The target is a DUF3168 domain-containing protein from Budvicia aquatica: MIELQVKAELEKLTGLEVYPLSRPDDINECIVYIPISDPAVETGFVRTGLVALRLQVDFYCIDYEEARAHDRAVWNAWKNITHGKIGAKSVQYVTRGGKIERRYSDASPSGIFCISRDFIIYHDEDSE

The starting binder is a nanobody, numbered sequentially along its chain rather than by an antibody scheme: EVQLVESGGGLVQAGGSLRLSCVASGITFEDDNVAWYRQPPGNERDWVATIFKEFTHYADSVKGRFTVSRDNAKNTLYLQMNSLEPEDTATYYCWDDDYDIWGQGTLVTVSS

Predicted complex (target, then binder):
Amino acid sequence: MIELQVKAELEKLTGLEVYPLSRPDDINECIVYIPISDPAVETGFVRTGLVALRLQVDFYCIDYEEARAHDRAVWNAWKNITHGKIGAKSVQYVTRGGKIERRYSDASPSGIFCISRDFIIYHDEDSE
Amino acid sequence: EVQLVESGGGLVQAGGSLRLSCVASGITFEDDNVAWYRQPPGNERDWVATIFKEFTHYADSVKGRFTVSRDNAKNTLYLQMNSLEPEDTATYYCWDDDYDIWGQGTLVTVSS
């Protein structure tokens, strides 16, 4: 599963724990990944053998600038992939989508910052 | 005119060290997201390290051997490369994400 390779890569790049779908209650600093869609990539009547995985990546930090640094580092690592890999999985290329920045207020004056970024990872359909 | 100029490349034996510099003119690095990339002969350009403010990130292949740093007073980005291996042979490029500009590169050759 390419998502598991992405999880491992994000952990190595950032040093943060990475969770699927949602942030655990007691964890203020982590990454969450959310698969949004994975349509097959076709050109006219020809199958390409590629899947376009749209993955939302949420960077949760108590320091806003640190969250920004993680987002930038992940993009820096992936922006030049051309017929490369993420972990053990072949990746043709990655595009970067939009982002949403949020601050979750609670009793703490600093709160928790989240940067949500969409990445589209083009990979081979027969991966696993 | 905005320019990034890399220097410090050369020939070094395996196990050796080099320090690369990237001097910016026409802009300030200050708080920019700036990075080192490298292009091995005949291959694609690979990410090496990023610095944004005090936060640094490294490619797995260089972690523990390379250190990126910035001197804002000199408007200069550095890459300290230790324990060099032949696989580190490449042209090294400096890149500023905020301006989307590249330097011209400096060649590093690591002999066995």

The site is a mostly helical face of the target. It runs from acidic Glu65 and Glu66, past Arg68, Ala69, His70 and Arg72, to Asn76 and Lys79, with Lys12 and Leu13 alongside. The nanobody meets it with all three CDR loops and part of its framework.

All structures and outcomes here come from a prediction model, and real binding may differ. Each step makes one or more swaps in the baseline, the best design so far.

What does Asn33Glu do in CDR1? Predicted affinity falls sharply. The binder's Asn33 lies against target Arg72 and hydrogen-bonds to Asn76. Glutamate might seem a natural partner for arginine, but the model cannot place this variant reliably, perhaps because the longer side chain does not fit.

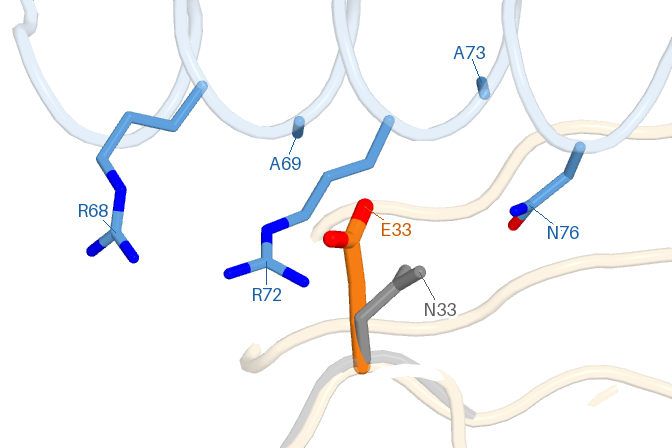
Asn33Glu laid onto the earlier pose near target Arg72 and Asn76, with the old side chain gray, the new one orange and target residues blue. Throughout, dashed lines are the polar contacts of just the one model drawn; the text follows the consensus of the predictions, so the two can differ.

And Asn33Ser? It is a far better predicted binder and becomes the baseline. Serine still touches target Arg72 but gives up the hydrogen bond to Asn76, which the binder's Asp97 now makes. Binder Lys53 also eases away from target Glu65. The smaller residue may leave CDR3 room to settle.

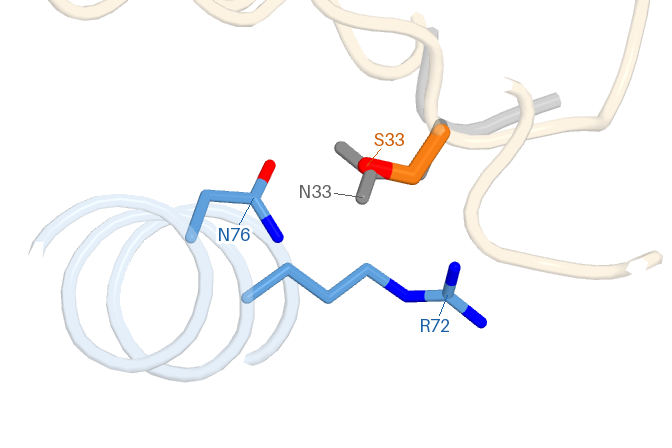
Asn33Ser with target Arg72 and Asn76.

How does Ala35Val/Phe52Arg/Phe55Tyr fare? It comes out far behind in the prediction, with no dependable binding arrangement. In the baseline, Ala35 grazes target Asn76, while the two CDR2 phenylalanines cover the helix from Glu65 to Arg72. An arginine at 52 could be repelled by target Arg68 and Arg72, but no single swap can be blamed.

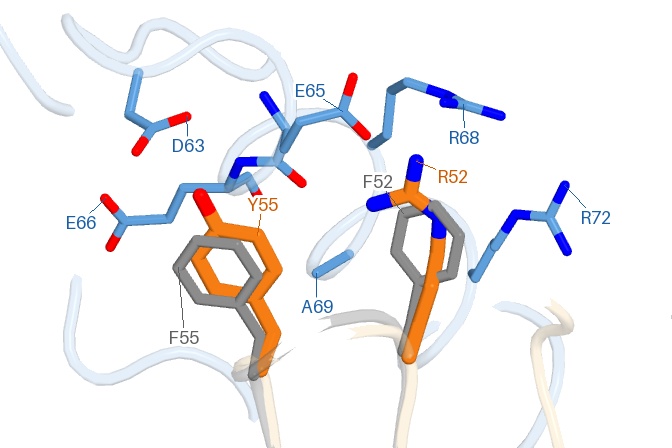
Phe52Arg and Phe55Tyr laid onto the earlier pose near target Glu65, Glu66, Arg68 and Arg72.

What about Phe52Trp? This variant is predicted to bind much worse. The binder's Phe52 rests on target Arg68, Ala69 and Arg72, and with tryptophan the placement becomes uncertain. The double ring is probably too broad for that space.

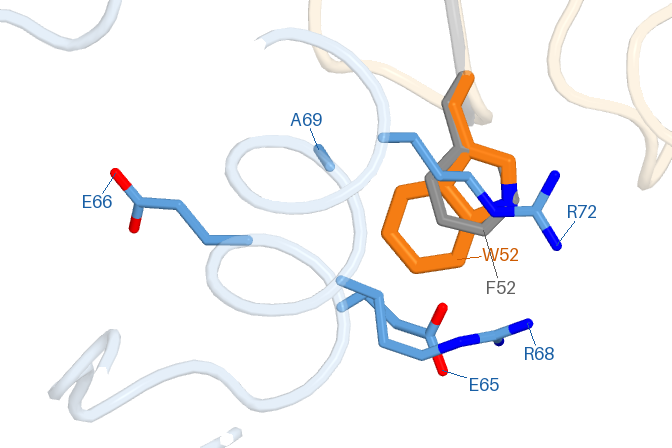
Phe52Trp laid onto the earlier pose near target Arg68, Ala69 and Arg72.

What happens with Asp97Glu in CDR3? The swap is predicted to be harmless but brings no clear gain, so Asp97 stays. Glutamate keeps both the salt bridge to target Arg72 and the hydrogen bond to Asn76, suggesting that the acidic group matters more than its exact reach.

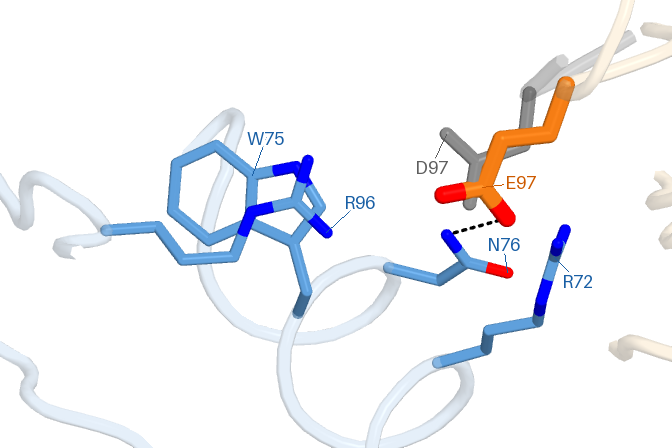
Asp97Glu with target Arg72 and Asn76.

How does Ser33Asp compare? It is a much poorer predicted binder. Instead of touching target Arg72, the aspartate forms salt bridges with target Arg68 and Lys99, close to the like charge of Glu101. Binder Asp97 loses its bond to Asn76. The new partners suggest that the nanobody has shifted, and they evidently do not make up for it.

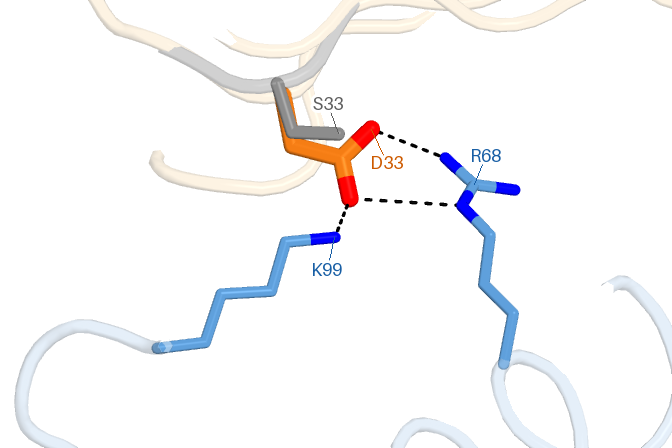
Ser33Asp with target Arg68 and Lys99, the old binder laid onto the new pose.

Where does Lys53Arg/Phe55His/His57Tyr lead in CDR2? Predicted affinity falls steeply, and the model finds no convincing complex. Lys53 only brushes target Glu65, but Phe55 covers Glu65, Glu66 and Ala69, and His57 sits over Ala69 and Ala73 while hydrogen-bonding to His70. Altering those two rings is the likelier cause, though this step cannot separate the swaps.

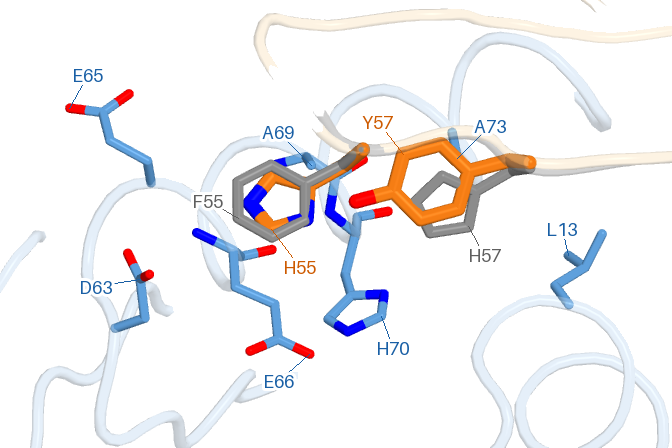
His57Tyr and Phe55His laid onto the earlier pose near target Glu66, Ala69, His70 and Ala73.

What is the effect of Phe29Leu/Ser33Asn/Glu54Gly? The combination is predicted to be very harmful. Position 29 has no lasting target contact either way, and Gly54 removes a negative charge near target Asp63. With Asn33 back against target Arg72, binder Lys53 returns to Glu65 and Asp97 loses its bond to Asn76. This reverses the changes seen with Ser33, which casts suspicion on the asparagine.

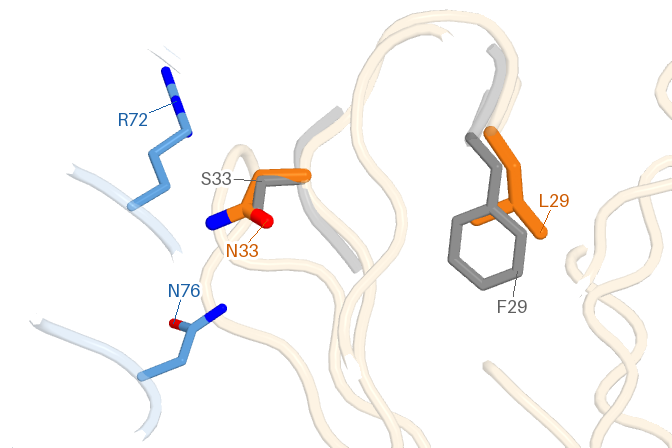
Ser33Asn and Phe29Leu with target Arg72 and Asn76.

What does Asp97Asn bring? It comes out far behind in the prediction, without a trustworthy placement. Asparagine has nearly the shape of aspartate and can still donate and accept hydrogen bonds, but it cannot form a salt bridge with target Arg72. The charge therefore appears essential.

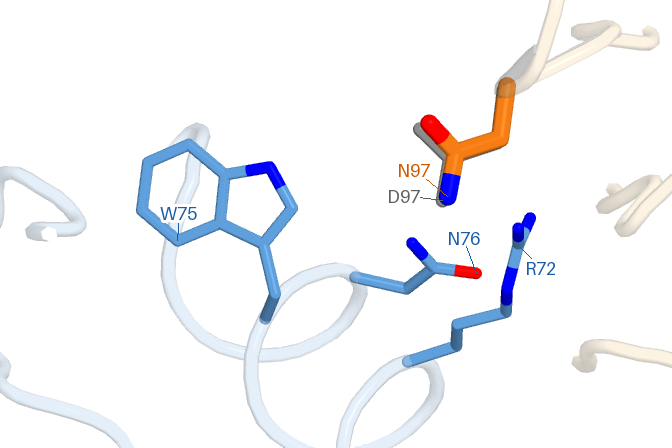
Asp97Asn laid onto the earlier pose near target Arg72 and Asn76.

How about Thr50Ser/Asp97Ile/Asp98Tyr? This design is predicted to bind far worse, and its position on the target is unresolved. Binder Thr50 normally hydrogen-bonds to target Asn76, and both aspartates pair with Arg72. Losing the two acids is a plausible explanation, although the swaps' separate shares are unknown.

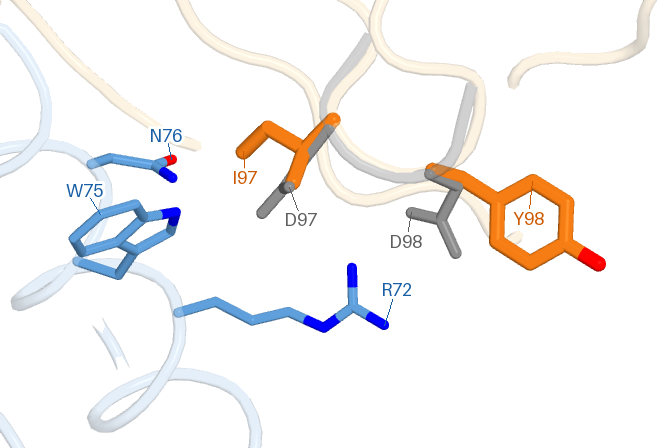
Asp97Ile and Asp98Tyr laid onto the earlier pose near target Arg72 and Asn76.

And Asp97Lys? Predicted affinity falls heavily, and no reliable complex emerges. Lysine removes the salt bridge and would bring a positive charge up to target Arg72, presumably turning attraction into repulsion.

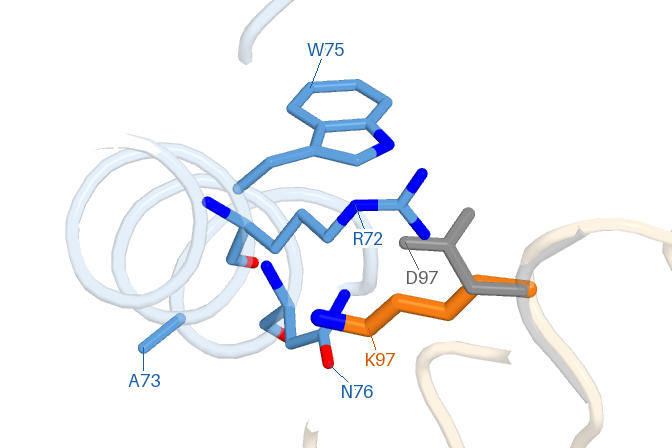
Asp97Lys laid onto the earlier pose near target Arg72 and Asn76.

What does Phe55His do alone? It makes a far poorer predicted binder. The binder's ring leaves target Glu65, Glu66 and Ala69 for Tyr93 and Thr95, outside the original site, and hydrogen-bonds to Tyr93. A smaller, more polar ring seems unable to hold the place of phenylalanine on the helix.

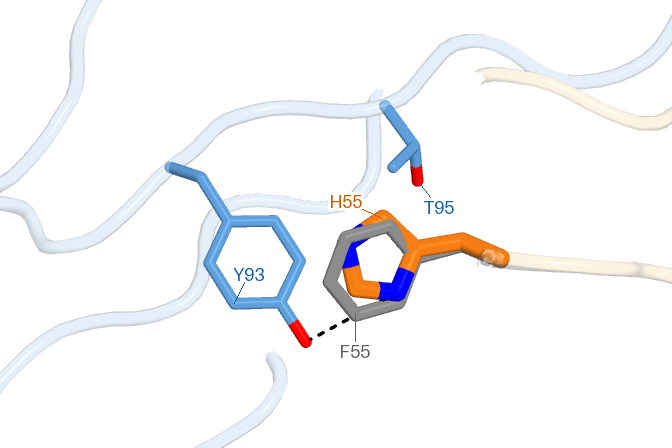
Phe55His with target Tyr93 and Thr95, the old binder laid onto the new pose.

How does His57Trp turn out? It is predicted to be strongly harmful, leaving the binding arrangement in doubt. The binder's histidine fits over target Ala69 and Ala73 and bonds to His70. Tryptophan is probably too bulky to preserve that fit.

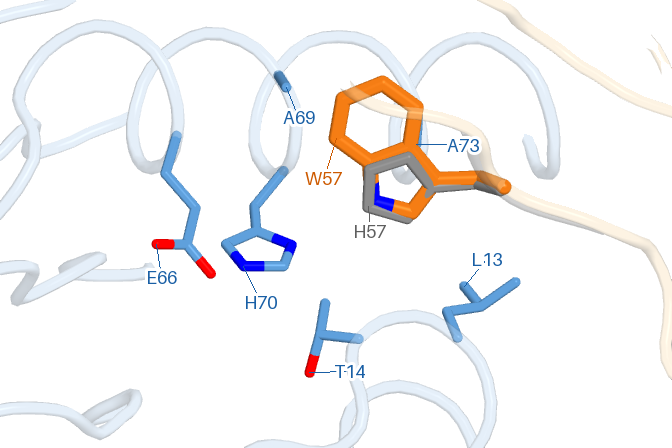
His57Trp laid onto the earlier pose near target Ala69, His70 and Ala73.

What follows from Asp97Thr? The variant is predicted to bind much worse. The nanobody docks differently, with threonine hydrogen-bonding to the backbone of target Leu13 instead of engaging Arg72 and Asn76. As with the other non-acidic residues here, the likely cause is the missing negative charge.

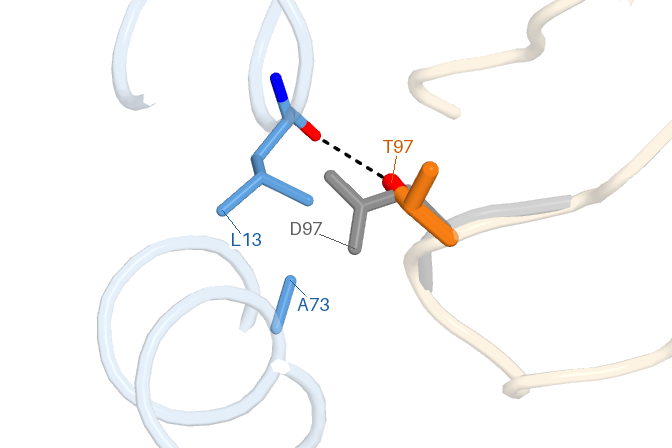
Asp97Thr with target Leu13 and Ala73, the old binder laid onto the new pose.

What does Phe52Tyr do? Predicted affinity rises, and this becomes the baseline. The ring keeps its contacts with target Arg68, Ala69 and Arg72, and the residue adds hydrogen bonds to Glu65 and Arg68. Unlike tryptophan, tyrosine retains the shape of the original ring, which probably lets its hydroxyl reach polar partners without disturbing the fit.

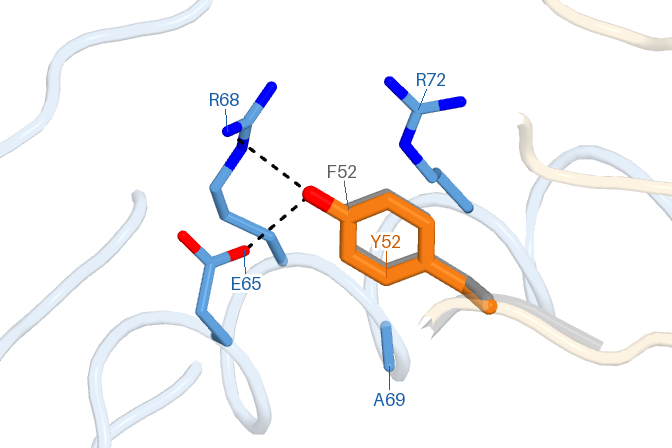
Phe52Tyr with target Glu65, Arg68, Ala69 and Arg72.

How does Phe29Leu/Ser33Gly/Glu54Gly fare? It comes out ahead in the prediction, and all three swaps enter the baseline. Positions 29 and 54 have no stable target contact before or after. Gly33 only skims target Arg72, while binder Asp97 gains closer contact with that arginine and Tyr37 with Lys79. Leu29 and Gly54 fared badly alongside Asn33, so the result fits a preference for small residues at 33. However, Tyr52 is now present too, and no one swap can take the credit.

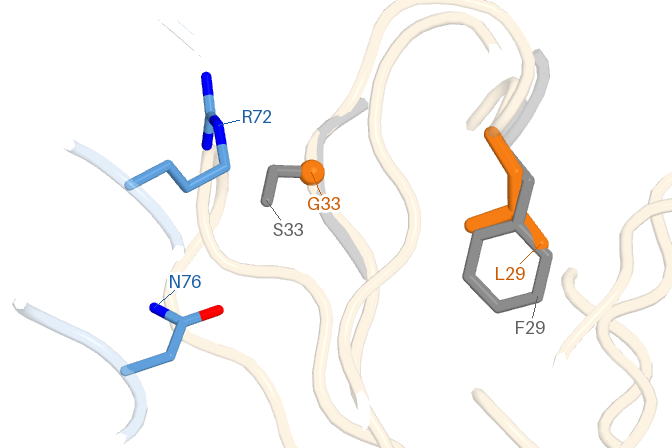
Ser33Gly and Phe29Leu with target Arg72 and Asn76.

What about Ala35Thr in CDR1? It is a much poorer predicted binder, so Ala35 stays. Alanine just reaches target Asn76, whereas threonine hydrogen-bonds to it. That contact does not explain the loss, though a branched side chain might crowd a residue already engaged by binder Tyr37, Thr50 and Asp97.

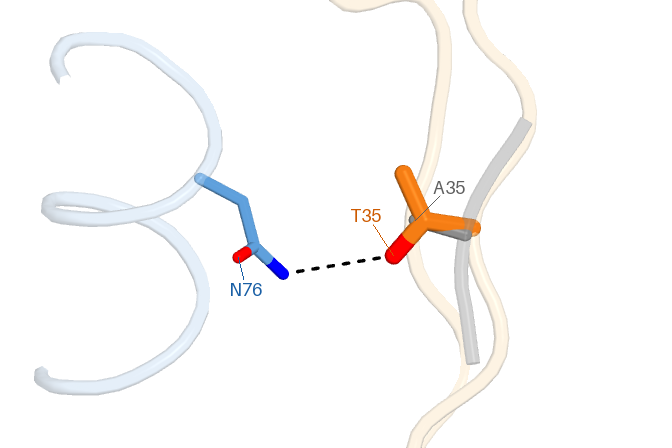
Ala35Thr with target Asn76.

The best design overall carries Phe29Leu/Asn33Gly/Phe52Tyr/Glu54Gly. It is predicted to bind far better than the starting nanobody, with a confidently modelled interface: EVQLVESGGGLVQAGGSLRLSCVASGITLEDDGVAWYRQPPGNERDWVATIYKGFTHYADSVKGRFTVSRDNAKNTLYLQMNSLEPEDTATYYCWDDDYDIWGQGTLVTVSS

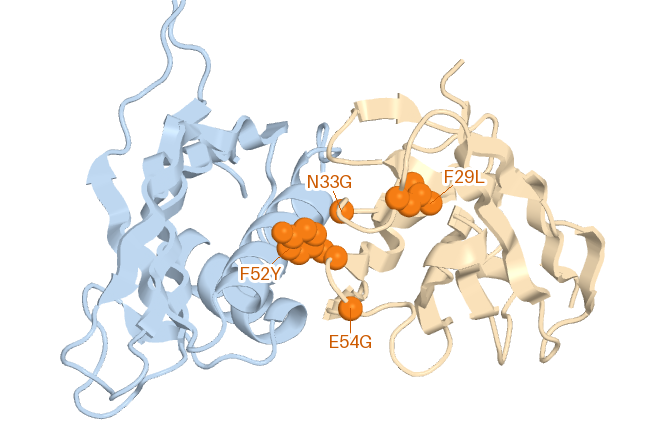
The final complex, with the target pale blue, the binder pale orange and side chains that differ from the start as orange spheres.

The predictions favor a binder built around target Arg72 and Asn76. Position 97 needs an acid, either aspartate or glutamate, to engage both. Binder Asp98 adds another salt bridge to Arg72, and Thr50 a hydrogen bond to Asn76. Nearby, small residues do best: serine or glycine at 33 and alanine at 35.

Along the helix, the favored CDR2 rings are tyrosine at 52 for target Glu65 and Arg68, phenylalanine at 55 over Glu66 and Ala69, and histidine at 57 for His70. Binder Tyr37, Trp47 and Trp95 cover the region around target Leu13, Ala77 and Lys79, though they were never varied.

The predictions argue against neutral or positive residues at 97, acids or asparagine at 33, threonine at 35, tryptophan at 52 or 57, and histidine at 55. A new hydrogen bond or salt bridge appears to help only when the surrounding fit is preserved.